Researcher: How does a small protein grip a patch of short, greasy side chains with charged groups around its edge? That is the problem posed by this site on HPr, the phosphocarrier protein of the bacterial phosphotransferase system.

The target sequence is: MDNSTHTLEKTVSIVNELGLHARAAAKLAAVAGRASGGAWLISNRQAVDATSVIDILTLACSRGMTVTLKVDSAADSHILEEMAVLVNNGFGE

The starting binder, an 86-residue miniprotein, is: MSKKTKEELIEKLLKLIEKALKEKFGFDEIDEEFKELIYSVVKRAIENYGKDSKKYLKKIRKILDRNFPDEADVIMEPLEKEFEEQ

Computed backbone of the complex, before any changes:
Amino acid sequence: MDNSTHTLEKTVSIVNELGLHARAAAKLAAVAGRASGGAWLISNRQAVDATSVIDILTLACSRGMTVTLKVDSAADSHILEEMAVLVNNGFGE
Amino acid sequence: MSKKTKEELIEKLLKLIEKALKEKFGFDEIDEEFKELIYSVVKRAIENYGKDSKKYLKKIRKILDRNFPDEADVIMEPLEKEFEEQ
Repeated sequence: MDNSTHTLEKTVSIVNELGLHARAAAKLAAVAGRASGGAWLISNRQAVDATSVIDILTLACSRGMTVTLKVDSAADSHILEEMAVLVNNGFGE
Repeated sequence: MSKKTKEELIEKLLKLIEKALKEKFGFDEIDEEFKELIYSVVKRAIENYGKDSKKYLKKIRKILDRNFPDEADVIMEPLEKEFEEQ
């Protein structure tokens, strides 16, 4: 049984001081853009396209908030992992 | 608007906005992360063409004013003019 093939969502916390500001949003969008299917950022039941910088900015995610990262296809599980690492790493800030 | 026509308008507006930014601020080249932001703005504006487009552009302008106060007018003016003739 391969647990990685069923992981399409990950919940992560925003840890960097400035949160999902423009540079952080651009980094997340670049990783998400490598997904073959859809990639999403979810906060408070509002989902936006994680490949779109302006869409990410509309959520106004701040330090301390919990967000959910999602991909539509199991083929993109490695992209989901990369997105989660990026967020957990505070976008390298 | 057809998919091909939308793509052509996106490319036109991207070129106009990038040229305006270079001219006003003296940029030799625009940073790739900033290009991705501009692309996302233009793409979403065109996708919302005709349906509450002015309301959507005001929402985007507020976000850009907060995040990029010096560049927001240069980015948004070509979009607002394109939709003004509706």

Modeller: Every structure here is computed, and each verdict on binding comes from a predicted interface, not a measurement. At the start, the binder's second and third helices face target Val53, Ile54, Leu57 and Thr58, while binder Arg44 forms salt bridges with target Asp49 and Asp55. Each candidate is compared with the template, the best design so far.

Researcher: What does Val42Ala do, in the second helix?

Modeller: It comes out far behind in the prediction. Val42 has no stable contact with the target, yet with alanine the binder cannot be placed reliably. The lost methyl groups may support the binder's own fold.

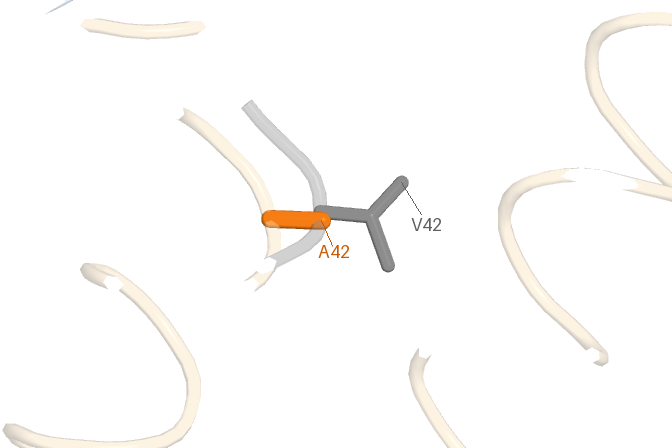
Val42Ala laid onto the template's pose, old side chain gray and new orange, with no target residue (blue in these close-ups) near enough to draw. Only one of the repeated predictions is pictured each time, with dashes for its possible hydrogen bonds; a bond that most other predictions lack is treated as absent in the text.

Researcher: And Leu37Phe, in the same helix?

Modeller: That candidate comes out behind. Leu37 rests against target Val53, whereas phenylalanine leaves the binding arrangement uncertain. A rigid ring may fit poorly where branched leucine sits.

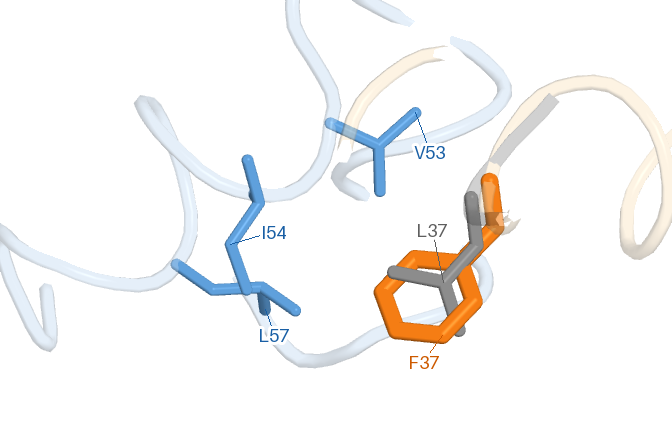
Leu37Phe laid onto the template's pose, with target Val53, Ile54 and Leu57.

Researcher: What about Ile60Tyr, in the third helix?

Modeller: The prediction puts it ahead, and it becomes the template. Both side chains lie against target Ile54, so the contacts alone do not explain the gain. The ring may cover that hydrophobic residue more fully.

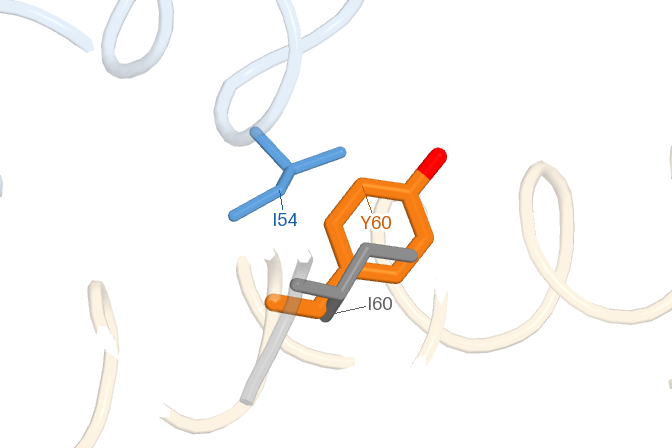
Ile60Tyr beside target Ile54.

Researcher: How does Asp31Ser fare, in a loop?

Modeller: It comes out about level, so Asp31 stays. The aspartate only grazes target Arg23, and serine makes no lasting contact. This peripheral charge seems to contribute little.

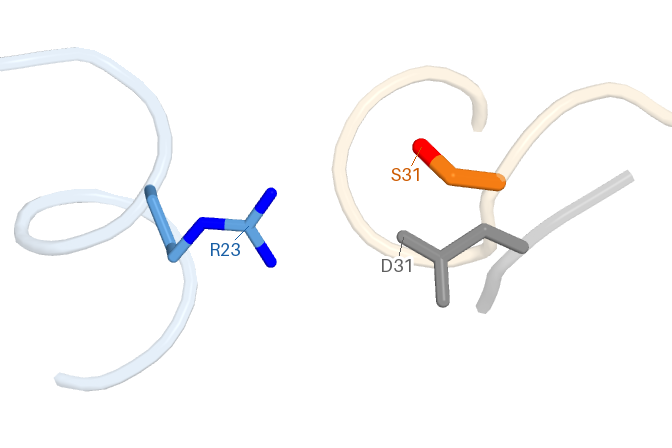
Asp31Ser near target Arg23.

Researcher: And Phe68Leu, in the loop after the third helix?

Modeller: It comes out ahead and is carried forward. Phe68 leans on target Ala22; leucine gives up that contact, while binder Asn67 gains one with target Leu57. The smaller side chain may let the end of the helix settle closer.

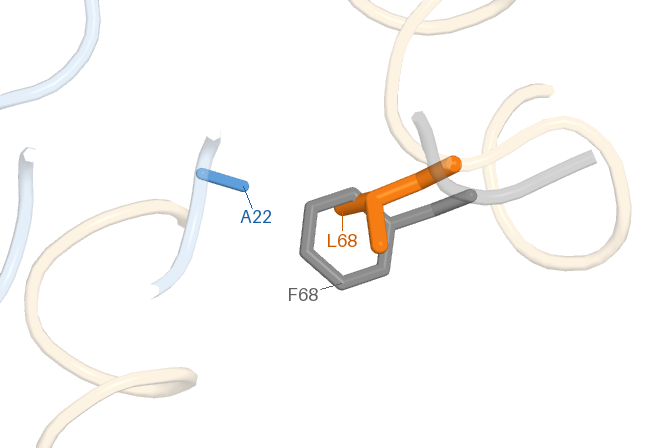
Phe68Leu near target Ala22.

Researcher: What happens with Val41Trp, in the second helix?

Modeller: It falls far behind in the prediction. Val41 fits against target Ile54, which tryptophan merely brushes. The large indole probably cannot fit the space that valine fills.

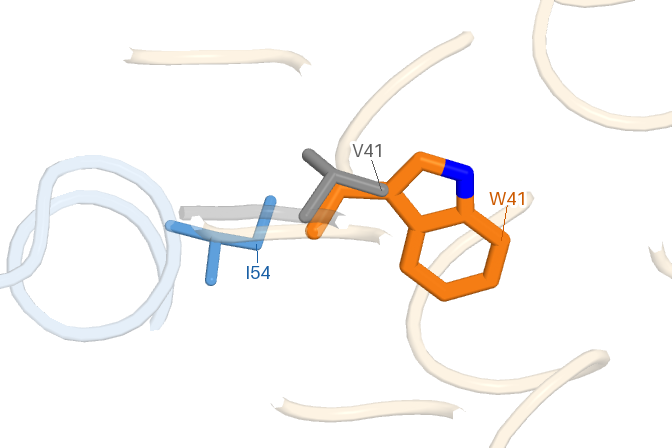
Val41Trp beside target Ile54.

Researcher: And Lys59His, in the third helix?

Modeller: The two come out roughly even, and Lys59 remains. Lysine lies along target Thr58, while the shorter histidine hardly reaches it, suggesting that little depends on this contact.

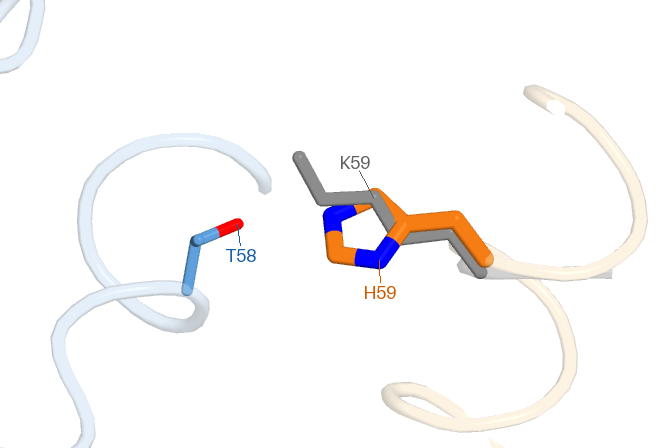
Lys59His beside target Thr58.

Researcher: What does Leu37Met do?

Modeller: It comes out behind. Methionine keeps leucine's contact with target Val53 and adds target Ala22 and Leu57, but binder Asn67 loses its hold on Leu57. Touching more is not necessarily fitting better. Since phenylalanine also trails, leucine's compact, branched shape seems to matter.

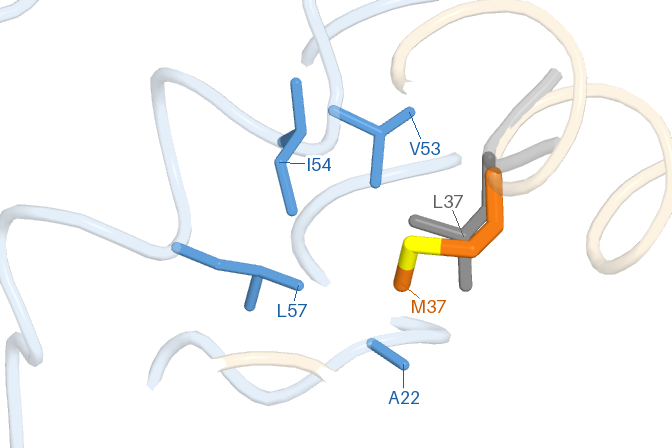
Leu37Met among target Ala22, Val53, Ile54 and Leu57.

Researcher: What about Ser40Gly, in the second helix?

Modeller: The prediction leaves it far behind. Ser40 nestles against target Ser52, Val53 and Ile54 and hydrogen-bonds to the Ile54 backbone; with glycine, no dependable complex emerges. Glycine removes the hydroxyl and also tends to loosen helices, and either could contribute.

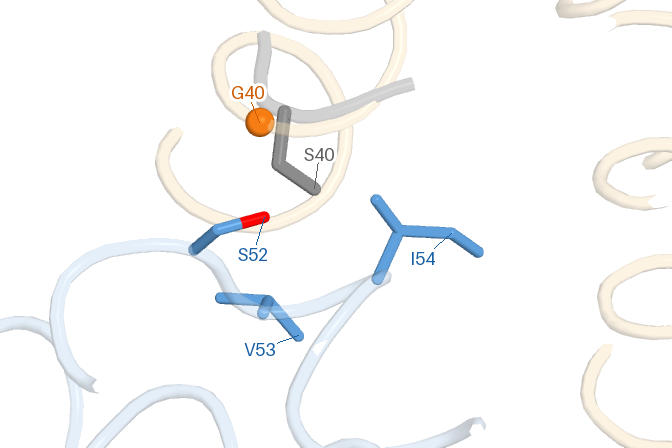
Ser40Gly with target Ser52, Val53 and Ile54.

Researcher: And Lys54Arg, in the binder's third helix?

Modeller: It finishes about level and is not kept. Both side chains are positive, and neither engages the target consistently. Binder Asn67 loses its contact with target Leu57, at no evident cost here.

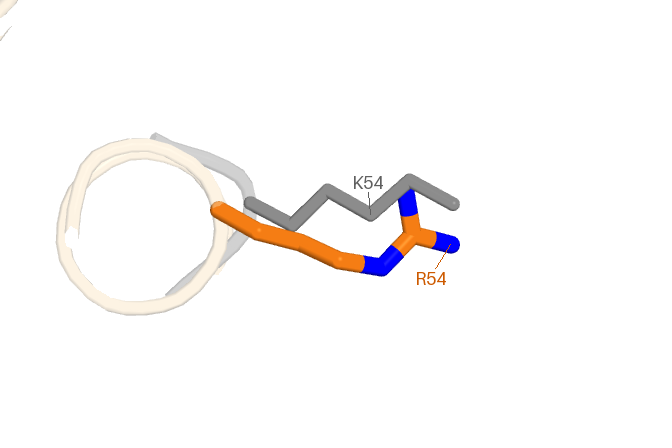
Binder Lys54Arg, with no target residue close enough to draw.

Researcher: How does Ile63Thr do, further along that helix?

Modeller: It comes out ahead, giving a new template. Threonine keeps isoleucine's contacts with target Ile54, Leu57 and Thr58, and binder Leu64 now reaches Ile54 too. Threonine is similarly branched but smaller, which may make room for its neighbour.

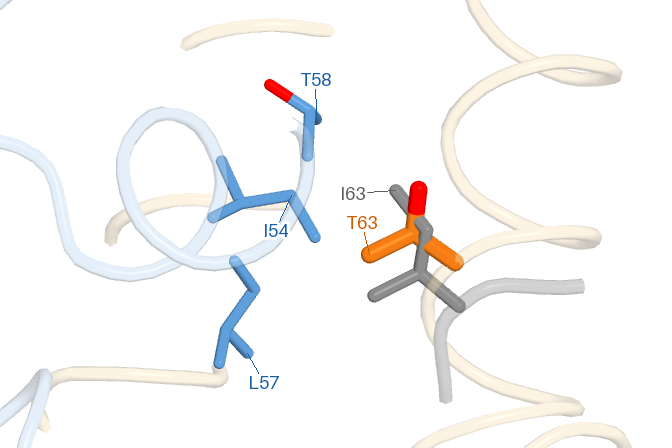
Ile63Thr against target Ile54, Leu57 and Thr58.

Researcher: What about Glu36Lys, in the second helix?

Modeller: It lands neither ahead nor behind, so the template stands. Glutamate skims target Val53, and lysine skims target Ala26 and Ala30 as well. These nonpolar side chains offer neither charge a partner.

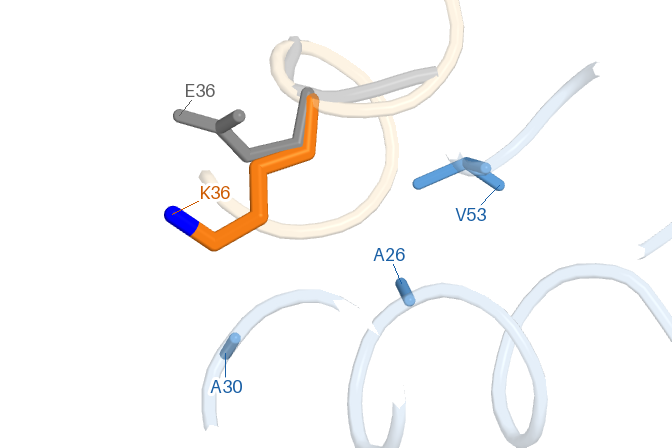
Glu36Lys near target Ala26, Ala30 and Val53.

Researcher: And Glu36Leu?

Modeller: That comes out ahead in the prediction and joins the template. In place of glutamate's glancing touch, leucine sits firmly on target Ala29, Ala30 and Val53. Binder Glu33 also gains target Lys27, and binder Leu37 and Leu68 both meet target Ala22. A hydrophobic side chain apparently suits this methyl-rich surface better than either charge.

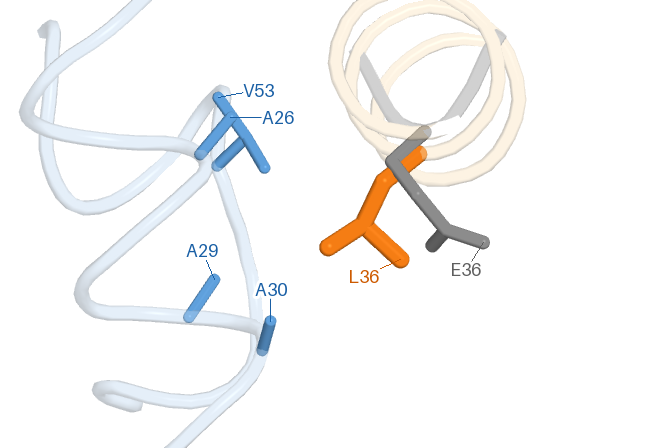
Glu36Leu with target Ala26, Ala29, Ala30 and Val53.

Researcher: What does Leu36Pro do?

Modeller: It drops behind. Proline loses target Ala29 and Ala30 and scarcely reaches Val53. Binder Glu33 shifts from target Ala26 and Lys27 toward Arg23, and binder Leu37 from target Ala22 toward Ile54 and Leu57. Proline is nonpolar, but it is short and lacks the backbone NH a helix uses, so it may both uncover the patch and distort the helix.

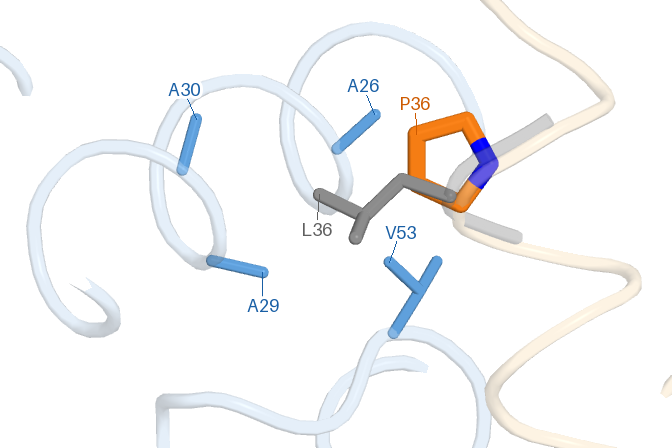
Leu36Pro with target Ala26, Ala29, Ala30 and Val53.

Researcher: And Glu33Tyr, early in the second helix?

Modeller: The prediction is essentially unchanged, and Glu33 stays. Tyrosine keeps the contacts with target Ala26 and Lys27 but gives up a salt bridge to target Arg23, while binder Leu37 loses target Ala22. Either the bridge matters little or the ring compensates.

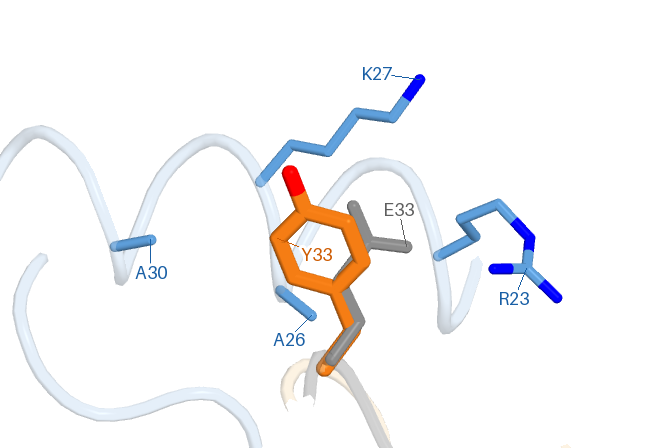
Glu33Tyr with target Arg23, Ala26, Lys27 and Ala30.

Researcher: What about reverting with Thr63Ile?

Modeller: It comes out about even, so Thr63 remains. Both residues contact target Ile54, Leu57 and Thr58, though isoleucine costs binder Leu64 its touch on Ile54. Threonine's earlier advantage does not recur with Leu36 present, so it may depend on context, and the Leu64 contact looks dispensable.

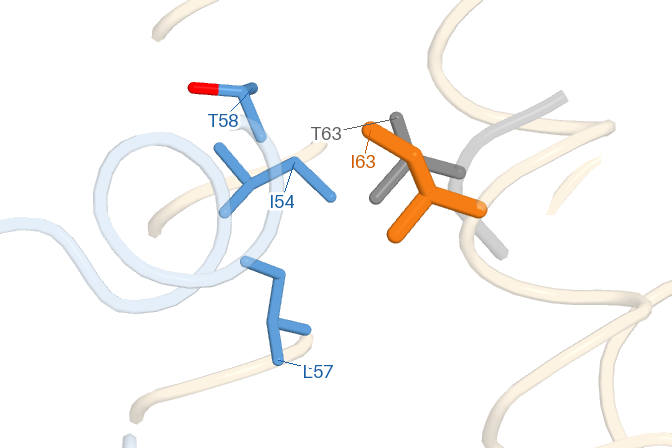
Thr63Ile against target Ile54, Leu57 and Thr58.

Researcher: And reverting with Leu68Phe?

Modeller: This candidate comes out far behind. Both side chains touch target Ala22, but with phenylalanine, binder Arg44 loses its salt bridge to target Asp49, binder Leu37 trades target Ala22 for Ile54, and binder Glu33 trades target Lys27 for Arg23. A new hydrogen bond from binder Tyr60 to target Asp55 does not make up the difference. The ring may push the whole binder into a poorer seat.

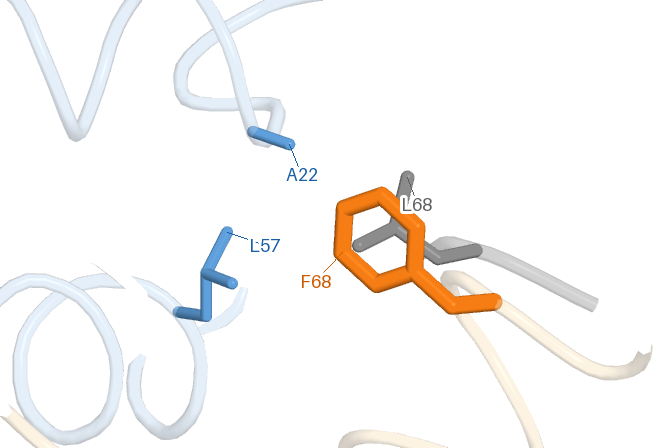
Leu68Phe with target Ala22 and Leu57.

Researcher: How does Val74Thr fare, in the fourth helix?

Modeller: It is about level and is not adopted. Neither of these similarly shaped residues holds a contact with the target. Binder Arg66 gains a hydrogen bond to the backbone of target Leu57, without apparent benefit.

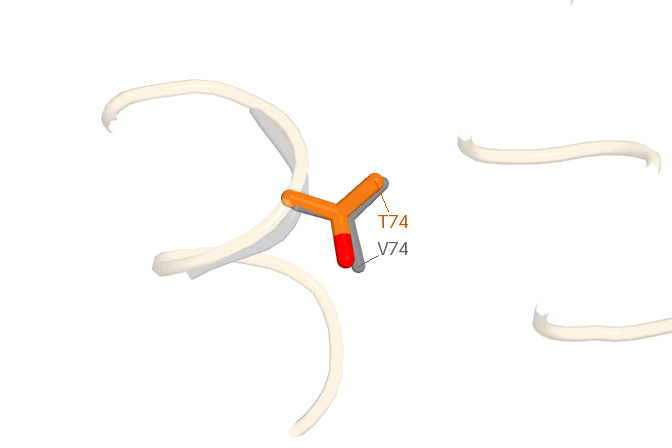
Val74Thr, with no target residue close enough to draw.

Researcher: And Asn67Lys, at the end of the third helix?

Modeller: It ends up far behind in the prediction. Asn67 rests on target Leu57, which lysine only grazes. Binder Arg44 slips off target Ile54, binder Glu33 off target Lys27, and binder Leu37 moves from target Ala22 to Ile54, while binder Tyr60 gains contact and a hydrogen bond with target Asp55. This resembles the shift with Phe68, suggesting that this corner has little room for a long, charged side chain.

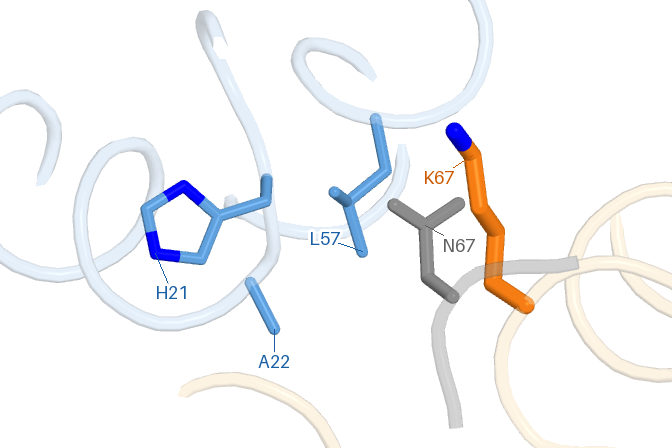
Asn67Lys with target His21, Ala22 and Leu57.

Researcher: Which design is best overall?

Modeller: The template carrying Glu36Leu/Ile60Tyr/Ile63Thr/Phe68Leu. It comes out far ahead of the start in the prediction, and its interface is modelled with confidence.

Its sequence is: MSKKTKEELIEKLLKLIEKALKEKFGFDEIDEEFKLLIYSVVKRAIENYGKDSKKYLKKYRKTLDRNLPDEADVIMEPLEKEFEEQ

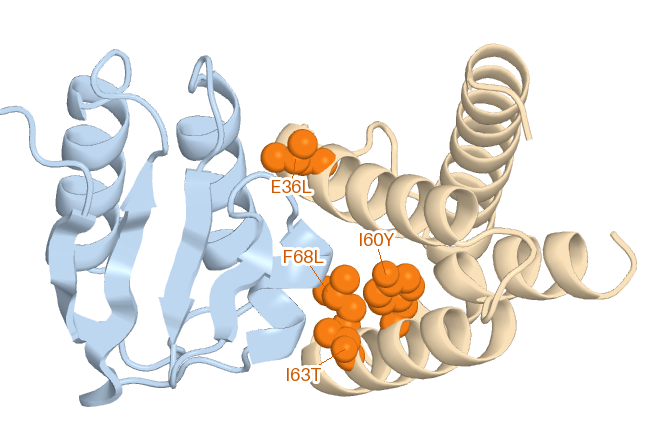
The final complex, target pale blue and binder pale orange, with side chains that differ from the start as orange spheres.

Researcher: So what does this target want from a binder?

Modeller: The predictions favor a close fit around target Ile54: compact valine at binder position 41, tyrosine at 60, threonine or isoleucine at 63, and serine at 40 bonding to the target's backbone. They favor leucines at binder positions 36, 37 and 68, which between them cover target Ala22, Ala29, Ala30 and Val53, and a short, neutral asparagine at 67 beside target Leu57. Binder Arg44 pairs with target Asp49 and Asp55, although no candidate tests its importance. Binder positions 31, 33, 54, 59 and 74 tolerate the edits tried.

The predictions argue against large rings at binder positions 37, 41 and 68, methionine at 37, lysine at 67, proline at 36 and glycine at 40. They also favor keeping binder Val42, which seems to support the interface without touching the target.